# Side-chain replacements in a nanobody against a Klebsiella helix-turn-helix regulator

The starting design was a nanobody modelled against a helix-turn-helix transcriptional regulator from Klebsiella. All structures and binding outcomes here came from computation, not experiment.

Target: MNIKPSGELGKKLKSIRVSEGISQSVLSDLTGISISTIKKYESGIIEPGGVTLRRFTTHQSFKKYTLWLMSDETSEAAGQVAPRLNFDEGDTNEH

Starting nanobody: DVQLVESGGGLVQPGGSLRLSCAASESISSDSARAWYRQGPGEQRELVAVILKSDTLNYADSVKGRFTISRDNAKNMVYLLMSNLRPEDTAVYYCNRDDKPPWGQGTQVTVSS

In silico complex, binder last:
Amino acid sequence: MNIKPSGELGKKLKSIRVSEGISQSVLSDLTGISISTIKKYESGIIEPGGVTLRRFTTHQSFKKYTLWLMSDETSEAAGQVAPRLNFDEGDTNEH
Amino acid sequence: DVQLVESGGGLVQPGGSLRLSCAASESISSDSARAWYRQGPGEQRELVAVILKSDTLNYADSVKGRFTISRDNAKNMVYLLMSNLRPEDTAVYYCNRDDKPPWGQGTQVTVSS
């Protein structure tokens, strides 16, 4: 069985967005993908297709995640990284 | 809530430069993106520049090569250096972490000869 679980790419796209500290609205502005479609990807209702993936993999702000997004790999020498999630999506402290 | 206050606008000749500043009323986590928006007469507010948490920069096509966003997290400041200004850059400029209310009063930039 070679088919990835439903929603895996959407979760990765969400990880990229959250790691950069931006809302779905700002992501929509940067990528041209509607907020409604972004919500569907991130919730797993639909899978991102090739056009969506190309928007991320060619985007100046997100192309550094291309290797990770497509293959779960990184390469420091090629400037290819995984998103770093070191805060909660809402608030990271109780103060 | 954190208040964001814009300053540094003014009247400038075409080709001129301005540096806008955005002061926060309290510390903002370095885990947040910071952005500049603008709203021209009769226009909807548009994203002009954003500095992502990773310090990756993104600019509207209309300002690429002319505007530079930067931040100083120690001072809770974000800046927009605008050079080679054109009449179409005339707008009220706002800083915001998210494209959501509340918005500050903004700072007016007018490019006119």

Numbering is sequential along each chain. The nanobody's CDR2 lay across target Glu20, Leu30, Ser61 and Lys64. In CDR1, Ala33 shared a backbone hydrogen bond with target Gly21, while CDR3 reached target Ser23 and Ser25. Each mutant was built on, and compared with, the running best.

## 1. Ser54Ala

Ser54Ala was predicted to weaken binding greatly. The CDR2 serine had hydrogen-bonded to target Glu20 and Lys64, and the mutant found no reliable pose. Alanine lacks only the hydroxyl, suggesting that this group anchored the loop.

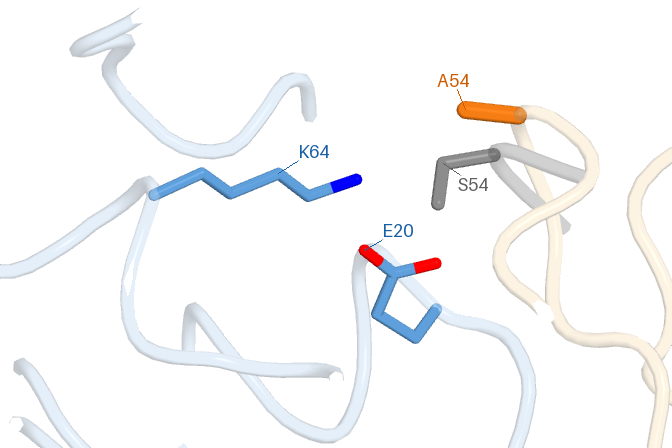
Ser54Ala overlaid on the earlier pose near Glu20 and Lys64, with the old side chain gray, the new one orange and target residues blue. The close-ups each come from a single predicted structure, whose polar contacts are dashed; some don't hold up in repeat predictions, and the text doesn't count them.

## 2. Asp31Tyr and Ser54Asn

With Asp31Tyr and Ser54Asn, the predicted effect was strongly negative. Asp31, in CDR1, had only grazed target Gly21, so disrupting the serine's hydrogen bonds was the likelier cause, although no dependable pose emerged to show it.

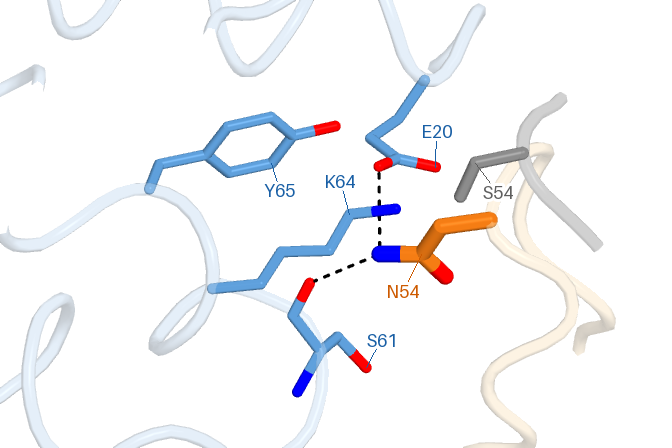
Ser54Asn beside target Glu20, Ser61, Lys64 and Tyr65.

## 3. Val50Leu and Ser54Met

Val50Leu with Ser54Met was much less likely to bind, by the model, and could not be placed confidently. Val50, in CDR2, had rested against target Leu30. Its enlargement could not be judged separately from the lost hydroxyl.

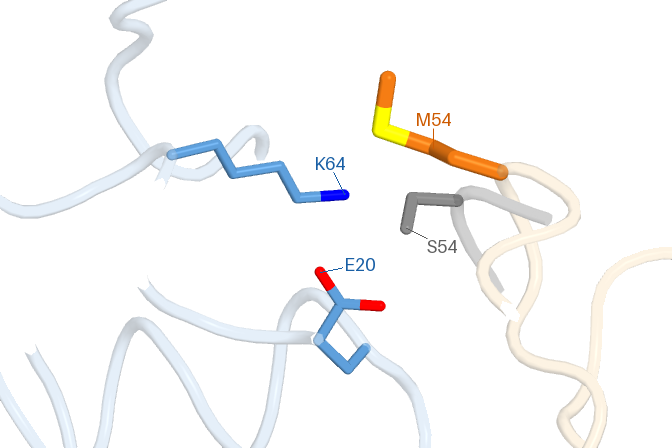
Ser54Met beside target Glu20 and Lys64.

## 4. Lys53Leu

Lys53Leu was expected to enhance affinity and became the running best. Leucine kept this CDR2 position's backbone bond to target Glu20, added another, and packed against Glu20 and Gly21 instead of Glu20 and Phe87. Binder Thr56 gained a hydrogen bond to target Ser61, and binder Asp99 no longer sat near the like-charged target Asp29. The shorter, nonpolar side chain may have seated the loop better.

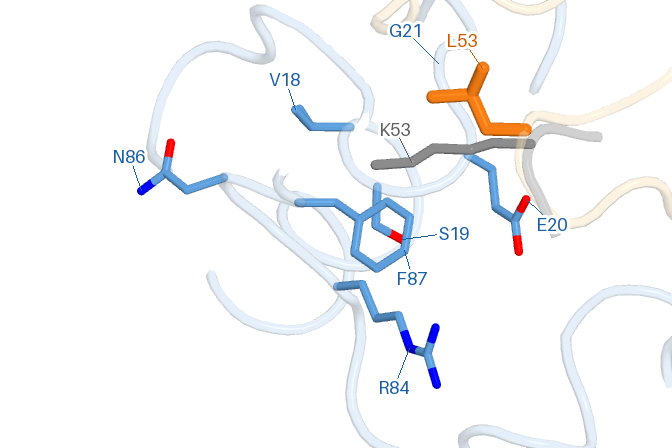
Lys53Leu near target Glu20, Gly21 and Phe87.

## 5. Ser54Arg

Ser54Arg was predicted to weaken binding severely, leaving no credible pose. Arginine could in principle pair with target Glu20, but was probably too long to reproduce serine's bonds and would bring positive charge near target Lys64.

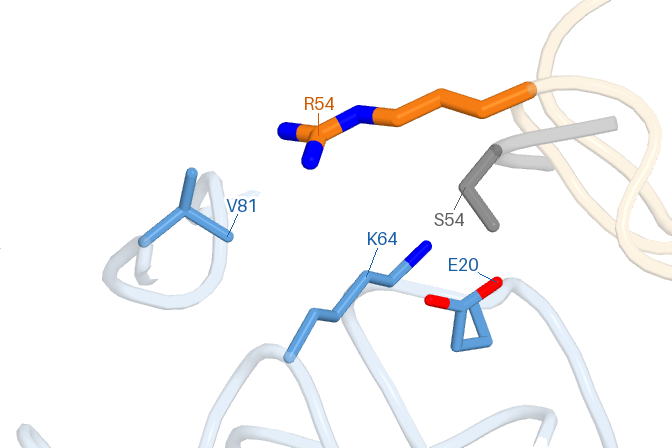
Ser54Arg beside target Glu20, Lys64 and Val81.

## 6. Leu57Arg, Asp98Asn and Lys100Arg

Leu57Arg, Asp98Asn and Lys100Arg together had a positive predicted effect, and all were carried forward. In CDR3, Asp98 had merely packed against target Ser23. Asn98 hydrogen-bonded to the target backbone at Gly21 and Ser23 and contacted Ile22 and Val26, plausibly helped by an amide that donates bonds where a carboxylate cannot.

Position 57, in CDR2, lost its backbone bond to target Gln60 and only brushed Ser61, while neither residue at position 100 made steady contact. No replacement was isolated, so credit remained unassigned.

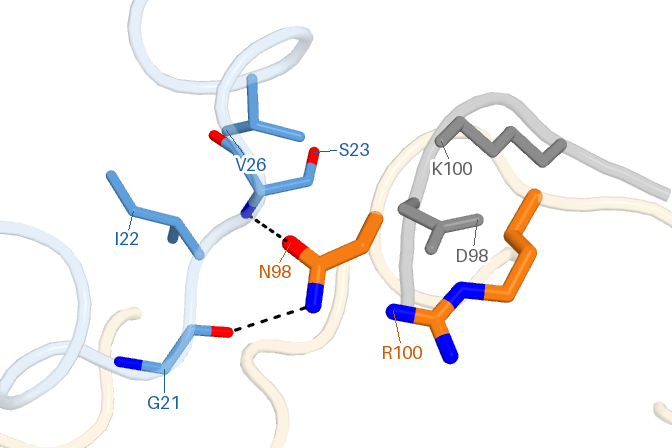
Asp98Asn and Lys100Arg with target Gly21, Ile22, Ser23 and Val26.

## 7. Asp31Arg and Ser32Asn

Asp31Arg with Ser32Asn left predicted binding about the same, and neither was kept. Both CDR1 positions had skimmed target Gly21. Arg31 now leaned on target Phe87, while Asn32 made only glancing contacts with target Gly21, Asp91 and Thr92.

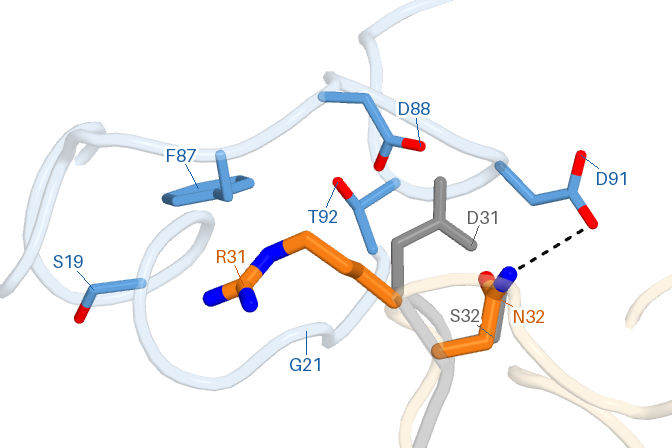
Asp31Arg and Ser32Asn near target Gly21, Phe87, Asp91 and Thr92.

## 8. Asp31Arg

Alone, Asp31Arg had an essentially neutral predicted effect and was set aside. The arginine remained peripheral, brushing target Gly21, Phe87 and Thr92. Binder Arg97 and Asn98 gained a salt bridge and a hydrogen bond, respectively, to target Asp91, but Asn98 lost contact with target Val26.

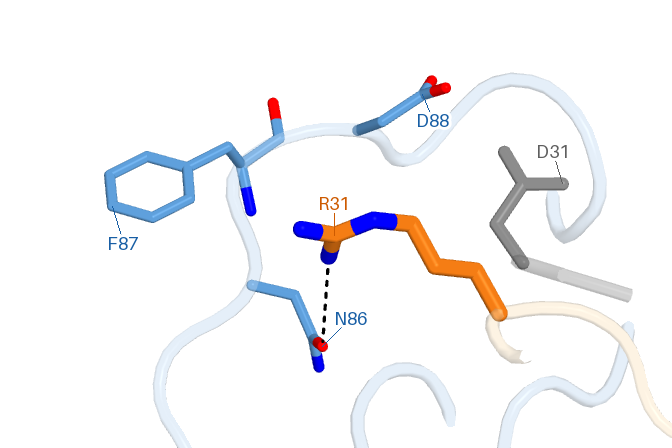
Asp31Arg near target Asn86, Phe87 and Asp88.

## 9. Ser54Glu

Ser54Glu was expected to reduce affinity sharply. Glutamate retained the backbone bond to target Glu20 and formed a salt bridge with target Arg84, while binder Leu52 gained packing against target Leu30 and Phe62. These additions apparently could not replace the hydroxyl's bonds to target Glu20 and Lys64.

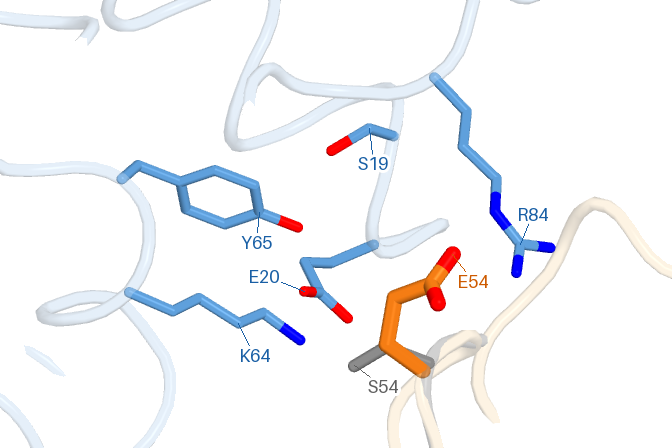
Ser54Glu among target Glu20, Lys64 and Arg84.

## 10. Leu52Arg, Ser54Arg and Asp99Asn

Combining Leu52Arg, Ser54Arg and Asp99Asn made binding far less likely, by the model, and the pose was uncertain. Leu52 had packed against target Glu20, and Asp99 had hydrogen-bonded to target Ser25. Ser54Arg had already been damaging alone, so little could be inferred about the other two.

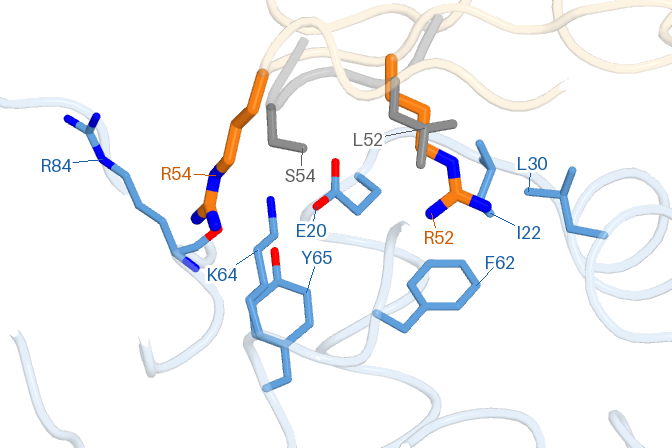
Leu52Arg and Ser54Arg overlaid on the earlier pose near target Glu20, Leu30 and Lys64.

## 11. Leu52Tyr and Asn98Phe

The predicted effect of Leu52Tyr with Asn98Phe was heavily negative. No trustworthy pose was obtained. Phenylalanine cannot make the amide's bonds to the backbone of target Gly21 and Ser23, and tyrosine may have crowded target Glu20; either could have been responsible.

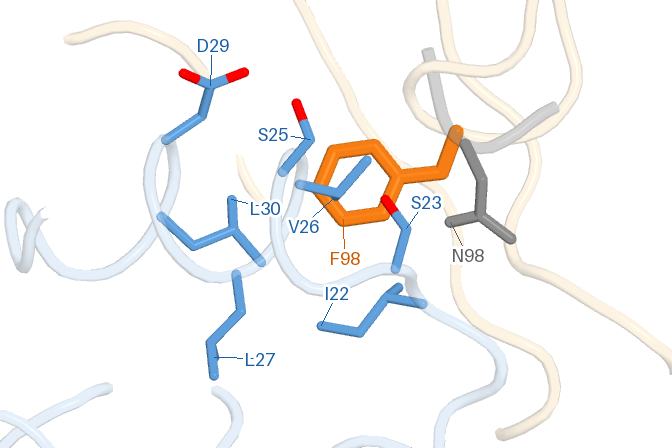
Asn98Phe overlaid on the earlier pose near target Ile22, Ser23 and Val26.

## 12. Asp31Ile

Asp31Ile scarcely changed expected affinity and was not retained. Like aspartate, isoleucine only grazed the target, here at Gly21 and Asp91, although binder Asn98 lost its packing against target Val26. Position 31 seemed too peripheral for its chemistry to matter much.

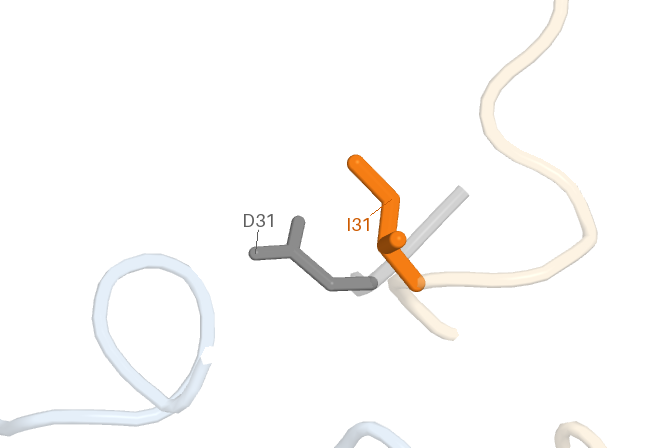
Asp31Ile, with no target residue close enough to be drawn.

## 13. Leu52Pro and Thr56Ser

Leu52Pro with Thr56Ser was predicted to weaken binding substantially. Pro52 still packed against target Glu20. Ser56, also in CDR2, stayed against target Ser61, now bonding to it through its own backbone, and reached the backbone of target Gln60; binder Asn58 gained a bond to target His59. These contacts did not explain the loss, though proline may have strained the loop.

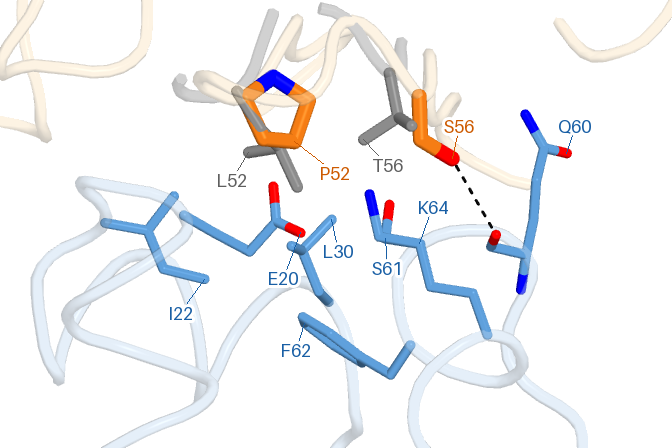
Leu52Pro and Thr56Ser near target Glu20, Gln60 and Ser61.

## 14. Ser32Lys, Leu53Gln and Ser54Ala

Ser32Lys, Leu53Gln and Ser54Ala were together expected to reduce affinity greatly. The pose shifted, giving salt bridges from binder Lys32 and Asp31 to target Glu89 and Arg84, respectively, and a bond from Gln53 to the backbone of target Ser19. However, Ala54 made no hydrogen bonds, and binder Ala33 lost its backbone link to target Gly21. The peripheral charge pairs apparently could not compensate.

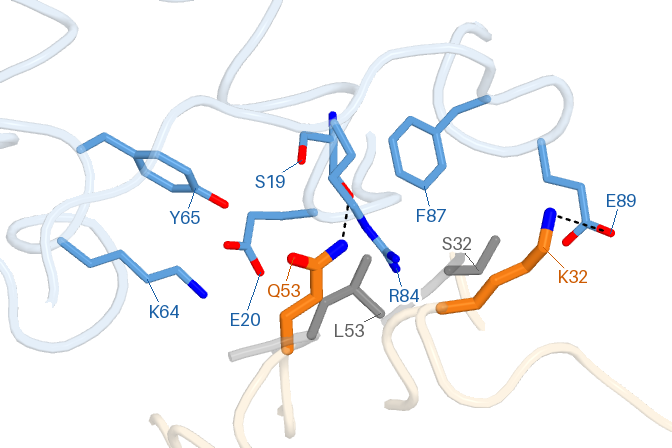
Ser32Lys and Leu53Gln near target Ser19, Glu20 and Glu89, with the old binder overlaid on the new pose.

## 15. Leu52Lys, Thr56Tyr and Asp99Tyr

By the model, the mutant carrying Leu52Lys, Thr56Tyr and Asp99Tyr was far less likely to bind. It had no well-defined pose. Positions that had met target Glu20, Ser61 and Ser25 received a charge and two bulky rings, whose effects could not be separated.

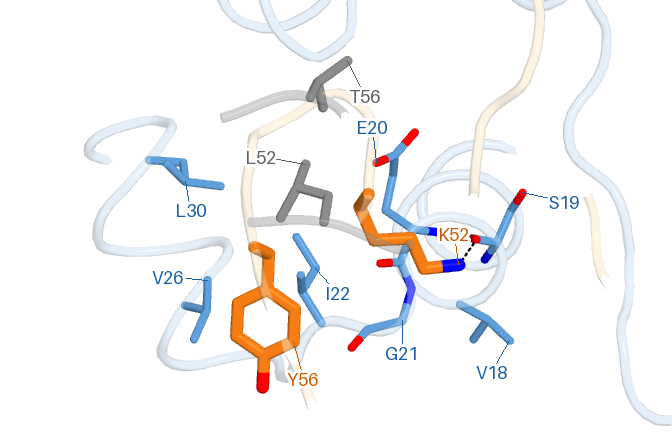
Leu52Lys and Thr56Tyr near target Glu20, Ile22 and Leu30.

## 16. Leu52Arg, Arg57Asn and Asp99Ser

Leu52Arg, Arg57Asn and Asp99Ser had a strongly negative predicted effect, with no reliable placement. Arg57 had hardly engaged the target, making the packing of Leu52 against target Glu20 or the bond from Asp99 to target Ser25 the likelier loss.

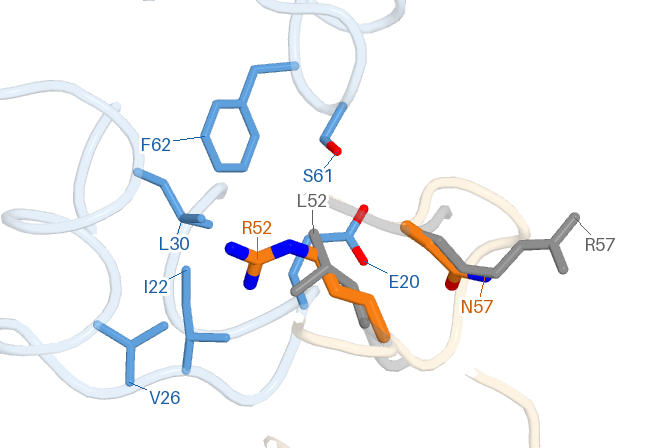
Leu52Arg and Arg57Asn overlaid on the earlier pose near target Glu20, Leu30 and Ser61.

## 17. Asp31Arg and Thr56Ser

Asp31Arg with Thr56Ser was predicted to strengthen binding, giving a new running best. Arg31 only brushed target Gly21, Asn86 and Asp88, while Ser56 kept threonine's hydrogen bond and packing with target Ser61, so the contacts offered no clear explanation. Since Asp31Arg alone had been neutral, the gain probably required Thr56Ser, by itself or in combination. This also cast further suspicion on proline in mutant 13.

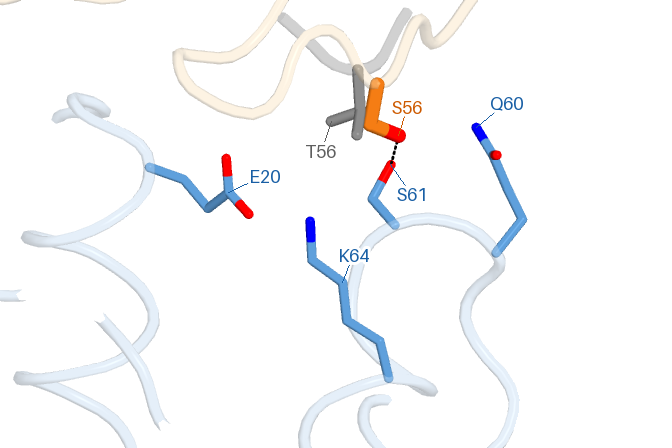
Thr56Ser beside target Glu20, Gln60, Ser61 and Lys64.

## 18. Ser30Thr and Arg57Gln

Ser30Thr with Arg57Gln made little difference to expected affinity and was not adopted. CDR1 position 30 lost its faint contacts with target Asp88 and Asp91, while binder Leu53 gained packing against target Phe87. Position 57, again bonded to target Gln60 in the running best, kept that backbone bond, which may explain its tolerance.

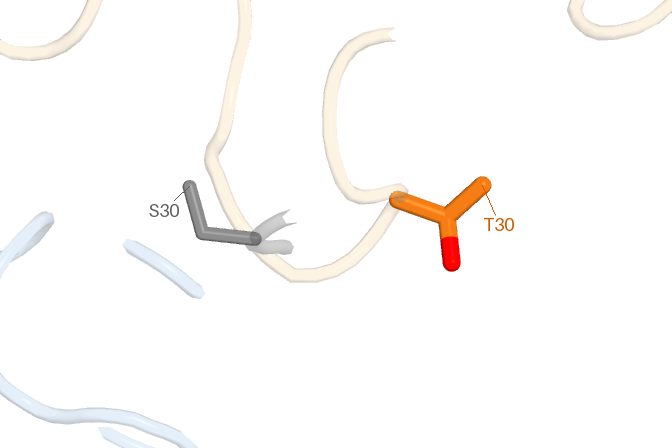
Ser30Thr with the old binder overlaid on the new pose and no target residue close enough to be drawn.

## 19. Asn58Gln

Asn58Gln was expected to reduce affinity. In CDR2, glutamine kept the packing against target Leu30 and the bond to Ser61, and added packing against His59 and Ser61. However, it lost the bond to target Gln60, as did the backbone of binder Arg57. The extra methylene probably put the amide out of register.

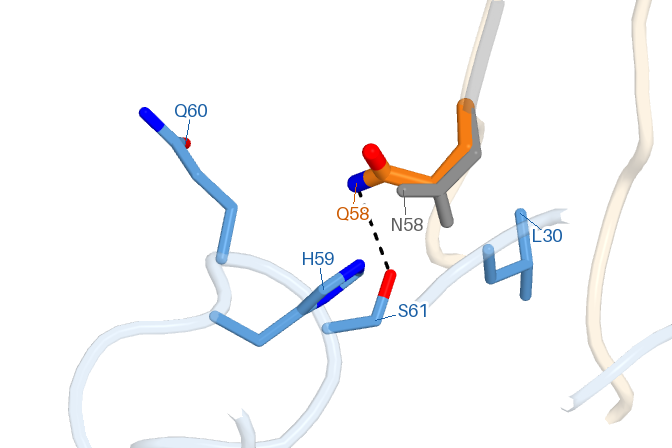
Asn58Gln among target Leu30, His59, Gln60 and Ser61.

## The final design and the target's preferences

Mutant 17 was best overall, carrying Asp31Arg, Lys53Leu, Thr56Ser, Leu57Arg, Asp98Asn and Lys100Arg. It had a confidently modelled interface and was predicted to bind far more strongly than the starting design.

Final nanobody: DVQLVESGGGLVQPGGSLRLSCAASESISSRSARAWYRQGPGEQRELVAVILLSDSRNYADSVKGRFTISRDNAKNMVYLLMSNLRPEDTAVYYCNRNDRPPWGQGTQVTVSS

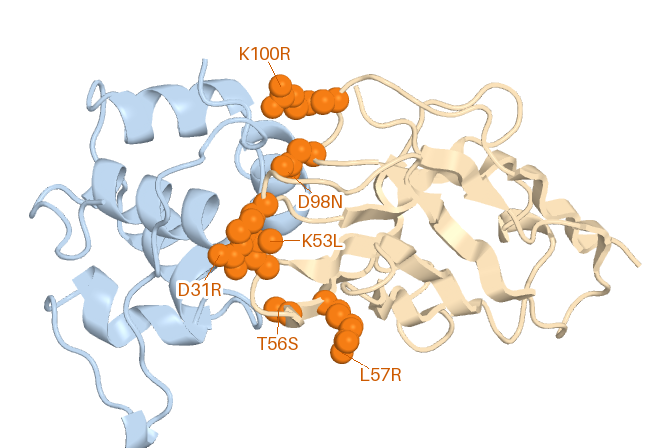
The final complex, with the target pale blue, the binder pale orange and side chains differing from the start as orange spheres.

The predictions favored short polar side chains at the binder's core: above all Ser54, bridging target Glu20 and Lys64, along with Asn58 against target Gln60 and Ser61. Leucine was preferred to lysine at position 53, beside target Glu20 and Gly21. Ser56 at target Ser61 and Asn98 along the target backbone at Gly21 and Ser23 were also favored, although only in combinations. Binder Val50 packed against target Leu30, Ala33 bonded to target Gly21, and Arg97 and Arg100 engaged target Asp91.

Binder positions 31 and 57 tolerated varied chemistry. The predictions argued against replacing Ser54, even to gain a salt bridge, and against lengthening Asn58. They also favored keeping Leu52 and Asp99, more tentatively, because those were only ever replaced alongside other residues.